Nanobody mutations against an ArsR family regulator

The target is an ArsR family DNA-binding transcriptional regulator from Microlunatus soli, possibly just one domain of it.

Target sequence: MTPAVADESASLARLARALSDPVRLRMLVALSESPAYPSDLADALKVSPSNMLDHLRHLRECGLVESVPGGVGSFVRLADLHLVTAVEELRNSAAFAVTTRNARSGDRPAGIADESVILAGSCG

Starting nanobody: QVQLVQSGGGLVQAGGSLRLSCAASVRLSGFAHVGWYRQAPGKQRELVADIIGRGSTGYADSGKGRFTISRDNAKNTVYLQMNRLKPEDTAVYYCHARRQYDDGEEAWGQGTQVTVSS

This is the structural model for those sequences.
């Protein structure tokens, strides 16, 4: 096994763990659509300011978000444009998979699909 | 090629209100940062208020609670509503827009004088 493959697997695992948290997943989705000041992101996701700052620190340490100097403070955005595209493609794949599964299974409750926790590749 | 054309401003008594407008030649919804700056004589240009992305707003302490920034995407226009104006709000006001990534394409409006008399 080459060192590059082992490093990539560890990096992907860290990313998957970051994405497995429901709040952080919703943050990445929201930021894929628009940058924001942390306080407005906290309000939109209904999390406390301190909790939001903790989540932002985690995502920043993973290289998924960055802070950008704004005129009245720093706002946050996804670290690069490729990540924006990747989040959008994951959303599209999850929506397709849920739709296909519901069509085959018959009558699963609609609420299951929106929990998109399945995108993170973990049960929890 | 982005052009920002400002209107509004003028002379007003202390305690009064003004609304500044800034119309863009292209869709403002494509800009990650849209805002209003001001520059008083002998001072550095400073941000007064901005809109980030789809609508996250920020306000400098000097105007917080008195100024409101808003955007009308249908009219490609950004506004600054200024209430309870004070003489220290006297300055030239500029609107500004900048894109999210890349080389940071940006545009500035021509400036609008606001004068608040006591």
């Amino acid at each position: 096994m080459t060192p590059a493959v082992a490093d990539e697997s560890a990096s992907l695992a860290r990313l998957a763990r970051a994405l497995s948290d429901p709040v952080r997943l919703r943050m990445l989705v929201a930021l894929s659509e628009s940058p924001a000041y942390p306080s407005d992101l906290a309000d939109a996701l209904k999390v406390s300011p301190s909790n939001m700052l903790d989540h932002l620190r985690h995502l920043r340490e993973c290289g998924l978000v960055e802070s950008v100097p704004g005129g009245v403070g720093s706002f946050v955005r996804l670290a690069d444009l490729h990540l924006v595209t990747a989040v959008e493609e994951l959303r599209n794949s999850a929506a397709f998979a849920v739709t296909t599964r519901n069509a085959r299974s018959g009558d699963r409750p609609a609420g299951i699909a929106d929990e998109s926790v399945i995108l993170a590749g973990s049960c929890g | 090629q982005v052009q920002l054309v400002q209107s509004g401003g003028g002379l007003v008594q202390a305690g009064g209100s003004l609304r500044l407008s800034c119309a863009a030649s292209v869709r403002l919804s494509g800009f990650a940062h849209v805002g209003w700056y001001r520059q008083a004589p002998g001072k550095q240009r400073e941000l007064v208020a901005d809109i980030i992305g789809r609508g996250s707003t920020g306000y400098a302490d000097s105007g917080k609670g008195r100024f409101t920034i808003s955007r009308d995407n249908a009219k490609n226009t950004v506004y600054l509503q200024m209430n309870r104006l004070k003489p220290e709000d006297t300055a030239v006001y500029y609107c500004h827009a900048r894109r999210q990534y890349d080389d940071g394409e940006e545009a500035w409006g021509q400036g609008t004088q606001v004068t608040v008399s006591s």

The site spans target residues Glu33 to Asp40, including a loop bearing Pro35 and Tyr37, and Val68 to Val84, which runs through strands and loops into a helix. Numbering is sequential along each chain, not by an antibody scheme. All structures and binding outcomes here are computed rather than measured. Each design mutates the parent sequence, the best nanobody so far, and is compared with it.

1. Problem: What does G53D/T57L/Y101G do to the starting nanobody? Solution: It comes out behind in the prediction, with no reliable pose. In the parent, CDR3 Tyr101 lies against target Arg77, Asp80 and Leu81 and hydrogen-bonds to the Leu78 backbone. Glycine gives up that side chain, a plausible cost, though the two CDR2 mutations at the interface's edge may contribute.

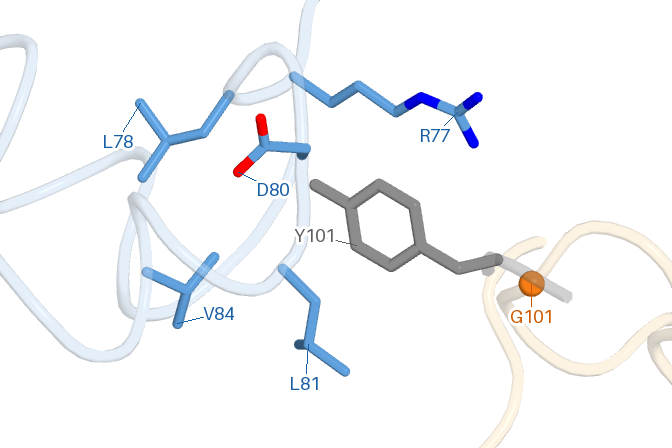
Y101G, laid onto the parent's pose near target Arg77, Asp80 and Leu81, with the old side chain gray, the new one orange and target residues blue. In every panel, a dashed line is a polar contact in that particular model; the description keeps to bonds found in a majority of the models.

2. Problem: How does T57Y/G58N/Y101D fare? Solution: The prediction puts it behind, without a dependable pose. Aspartate replaces the nanobody's aromatic ring with a negative charge near target Asp80, probably a poor match. CDR2 positions 57 and 58, which only graze target Tyr37 and nearby residues, also grow, so the cause is uncertain.

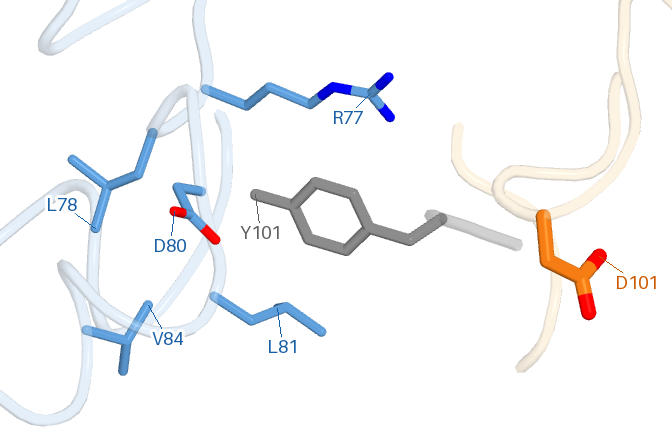
Y101D beside target Arg77, Leu78, Asp80 and Leu81.

3. Problem: What follows from G53S/Y101F? Solution: This design comes out behind in the prediction and finds no convincing pose. Phenylalanine keeps the ring but lacks the hydroxyl that can bond to the target's backbone. Serine adds a side chain where nanobody Gly53 skims target Ser34 and Pro35. Either could matter.

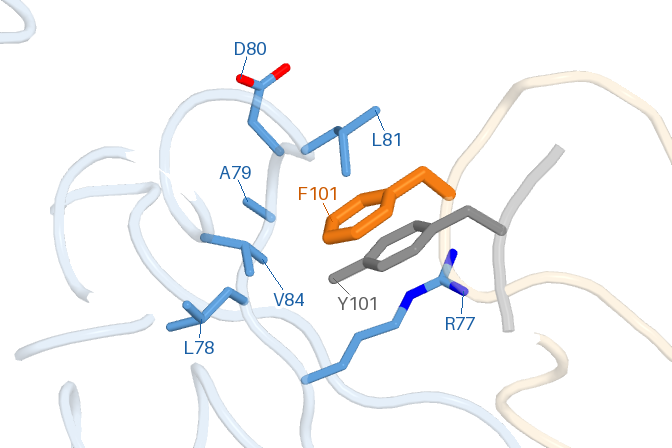
Y101F beside target Arg77, Leu78, Asp80 and Leu81.

4. Problem: What is the effect of I52V/R54E in CDR2? Solution: The two sequences come out level in the prediction. Valine keeps isoleucine's contacts with target Pro35, Tyr37 and Phe75 and adds Ala36. Glutamate loses arginine's contacts with target Glu33 but retains the main-chain hydrogen bond to Ser34, which may be why the charge reversal is tolerated.

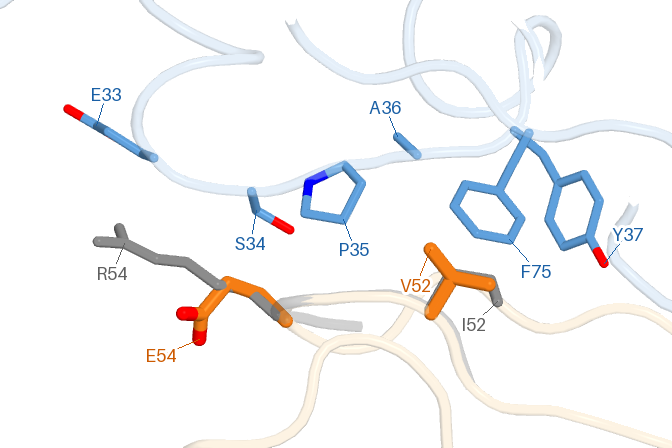
I52V/R54E with target Glu33, Ser34, Pro35, Tyr37 and Phe75.

5. Problem: Where does R54N/G58V land? Solution: It falls behind in the prediction, with no trustworthy pose. Asparagine could still supply the main-chain bond to target Ser34. Suspicion therefore leans toward the branched valine replacing nanobody Gly58, close to target Tyr37 and Val72, although this pair cannot settle it.

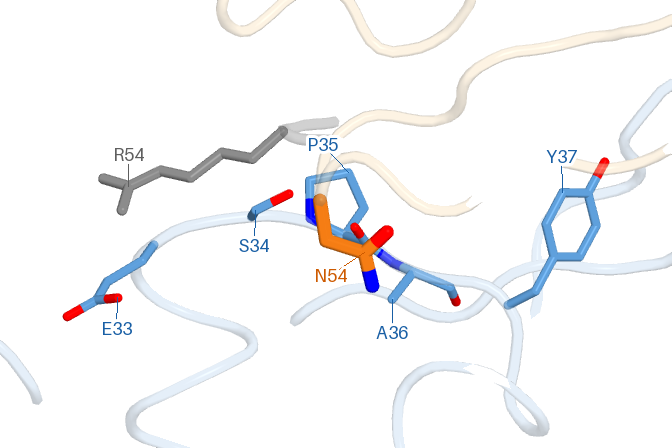
R54N, laid onto the parent's pose near target Glu33 and Ser34.

6. Problem: How does A32E/I52V compare? Solution: It comes out ahead in the prediction and becomes the parent sequence. CDR1 Ala32 only brushed target Pro35, whereas glutamate reaches Phe75 and forms a salt bridge with Arg77. Nanobody Val52 keeps isoleucine's partners. The new charge pair is the likelier explanation, though A32E is not tested alone.

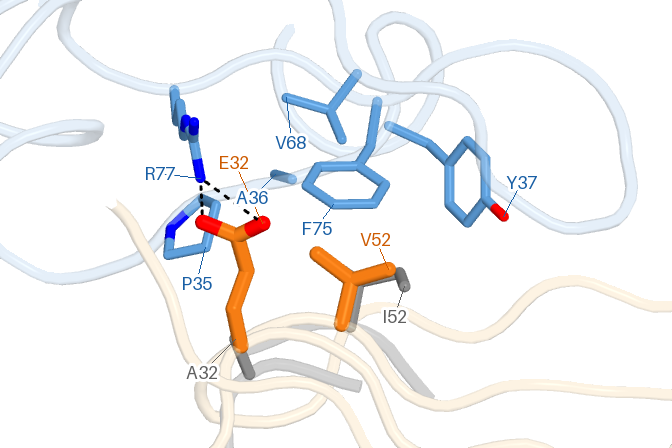
A32E/I52V with target Pro35, Tyr37, Phe75 and Arg77.

7. Problem: What does G58Q do by itself? Solution: The prediction places it far behind, and no reliable pose emerges. Nanobody Gly58 makes only glancing contact with target Tyr37 and Val72. There may be little room here, or CDR2 may need glycine's flexibility. Both readings fit the earlier designs carrying asparagine or valine at this position.

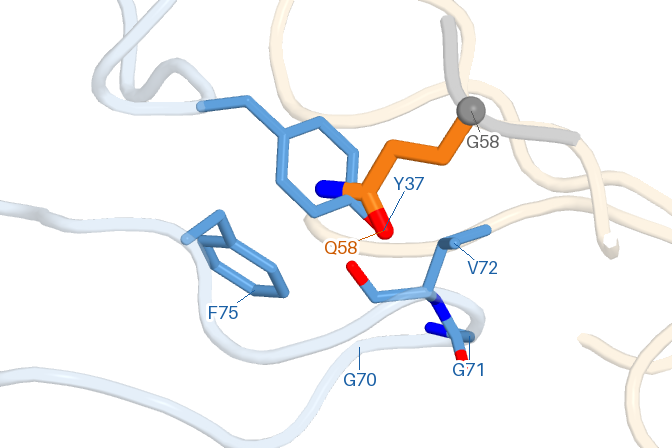
G58Q, laid onto the parent's pose near target Tyr37, Gly71 and Val72.

8. Problem: What happens with R54Y? Solution: It draws level in the prediction, so the parent stays. Like arginine in this parent, tyrosine rests on target Ser34 and bonds to it through the main chain, which suggests the side chain matters little. Added contacts from nanobody Val52 to target Ala36, and from Tyr101 to target Val84, bring no clear benefit.

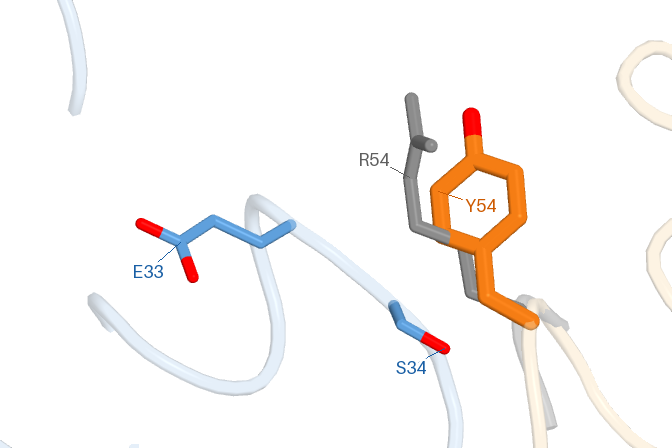
R54Y next to target Glu33 and Ser34.

9. Problem: How does G30S/R54E/Q100M perform? Solution: This design moves ahead in the prediction, and all three mutations are carried forward. CDR3 Gln100 was scarcely touching target Arg77, while methionine settles against Pro35, a suitable nonpolar partner. Nanobody Glu54 keeps the bond to target Ser34, Val52 picks up Ala36, and Ser30 makes no lasting contact. Methionine may explain the gain, but nothing isolates it.

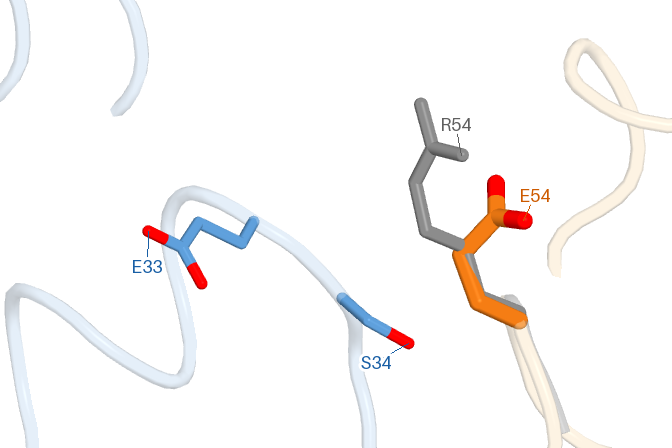
R54E next to target Glu33 and Ser34.

10. Problem: What comes of G104D in CDR3? Solution: The prediction shows essentially no change, and the parent is kept. Neither glycine nor aspartate contacts the target consistently, so the added charge presumably has no partner there.

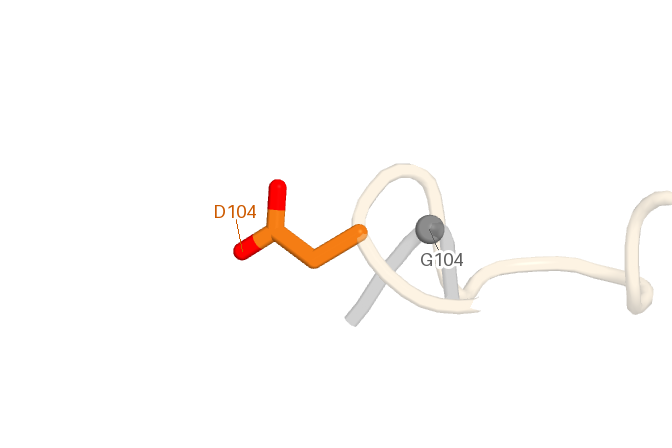
G104D, with no target residue close enough to draw.

11. Problem: What is the result of D50E/Y59F/Y101V? Solution: It comes out far behind in the prediction, lacking a credible pose. CDR2 Asp50 hydrogen-bonds to target Tyr37 and the Gly71 backbone, and the longer glutamate may overshoot both. Valine cannot match the reach of nanobody Tyr101 across target Arg77 to Val84. Nanobody Tyr59 only brushes target Val72, but the three effects cannot be separated.

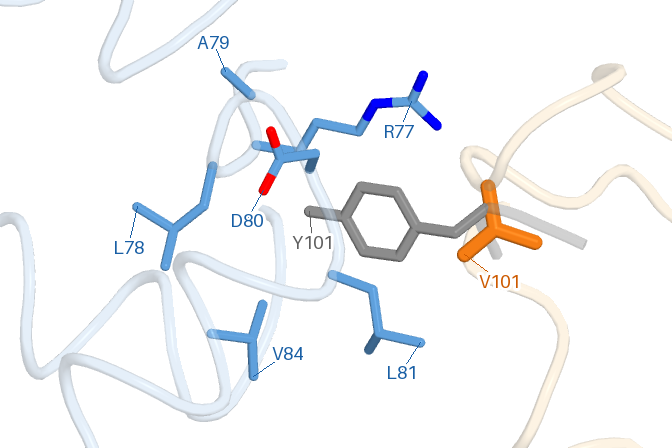
Y101V, laid onto the parent's pose near target Arg77, Leu78, Asp80, Leu81 and Val84.

12. Problem: Where does F31L in CDR1 stand? Solution: The prediction puts it ahead, making it the new parent sequence. Neither phenylalanine nor leucine has a steady contact with the target, so contacts do not explain the gain. An effect on the loop carrying nanobody Glu32 is conceivable.

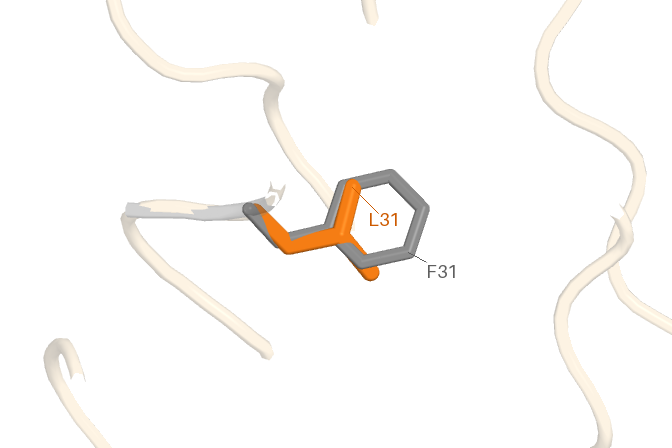
F31L, with no target residue near enough to show.

13. Problem: What does S56E/Y101F change? Solution: The design drops far behind in the prediction. CDR2 Ser56 hydrogen-bonds to target Asp40 and the Tyr37 backbone; glutamate loses both bonds and brings a like charge close to Asp40. Nanobody Phe101 preserves the packing on target Arg77, Asp80, Leu81 and Val84 but loses the Leu78 bond. Repulsion and lost bonds probably both count.

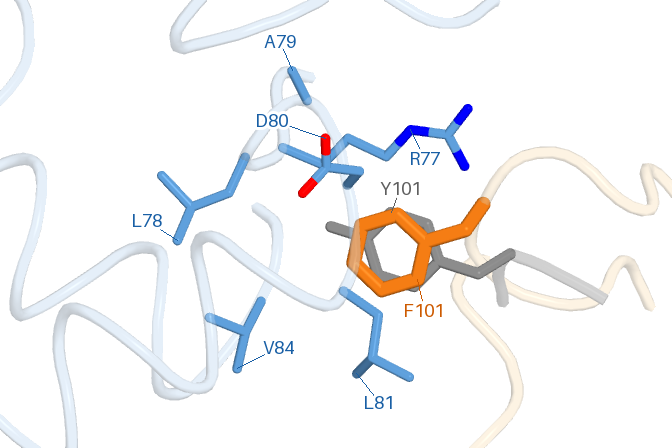
Y101F among target Arg77, Leu78, Asp80, Leu81 and Val84.

14. Problem: How does R99L in CDR3 turn out? Solution: It comes out about even in the prediction and is not adopted. Neither side chain engages the target steadily. Nanobody His33 loses its packing against target Gly70, with no evident cost.

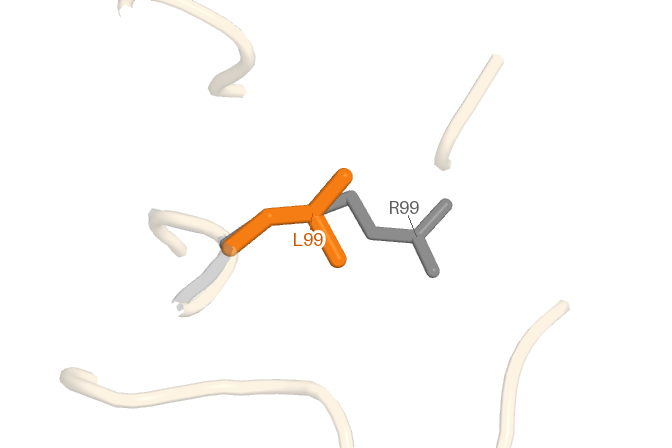
R99L, with no target residue close enough to draw.

15. Problem: What happens with D50N/R98M? Solution: It lands far behind in the prediction. Nanobody Asn50 still hydrogen-bonds to target Tyr37 but loses aspartate's packing there and its bond to the Gly71 backbone. In CDR3, methionine cannot replace arginine's bond to the target's Pro69 backbone. Nanobody His33 also releases target Gly70 and Gly71, and Val52 leaves Ala36. Extra packing by nanobody Glu32 and Tyr101 does not compensate, suggesting that the hold on target Pro69 to Gly71 matters.

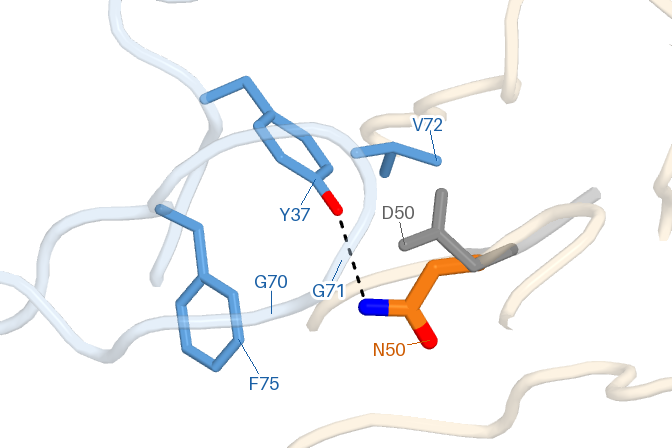
D50N with target Tyr37, Gly70 and Gly71.

The best design overall is design 12, which carries G30S/F31L/A32E/I52V/R54E/Q100M. It comes out far ahead of the starting nanobody in the prediction, with moderate confidence in its modelled interface.

Final nanobody: QVQLVQSGGGLVQAGGSLRLSCAASVRLSSLEHVGWYRQAPGKQRELVADIVGEGSTGYADSGKGRFTISRDNAKNTVYLQMNRLKPEDTAVYYCHARRMYDDGEEAWGQGTQVTVSS

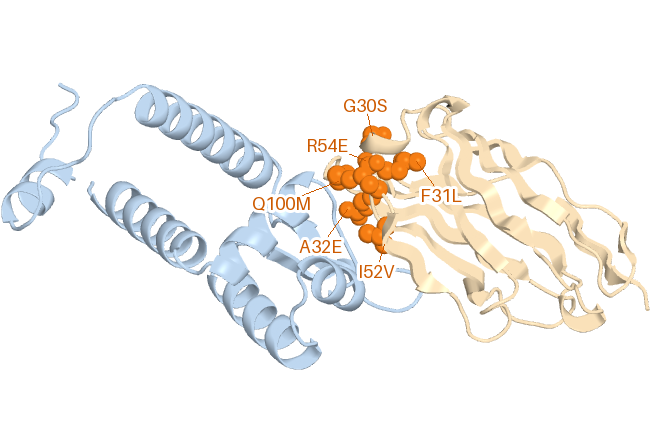
The final complex, with the target pale blue, the nanobody pale orange and side chains that differ from the start as orange spheres.

For this target, the predictions favor hydrogen bonds to its backbone combined with nonpolar packing. Nanobody Tyr101 covers target Arg77, Asp80, Leu81 and Val84 while bonding to Leu78. Nanobody His33, Asp50 and Arg98 hold the backbone at target Pro69 and Gly71, with framework Leu47 against Gly71 and Val72. Short polar side chains suit target Tyr37 and Asp40, supplied by nanobody Asp50 and Ser56. The favored design also has an acid at position 32 facing target Arg77, and aliphatic residues at 52 and 100 against target Pro35. Leucine is preferred to phenylalanine at 31, for unclear reasons.

Nanobody position 54 accepts arginine, glutamate or tyrosine, and the mutations at 99 and 104 make little predicted difference. The predictions argue against replacing nanobody Gly58 or placing an acid beside target Asp40. Every design that alters nanobody Asp50, Gly53, Thr57, Arg98 or Tyr101 also comes out behind, though always with other mutations present.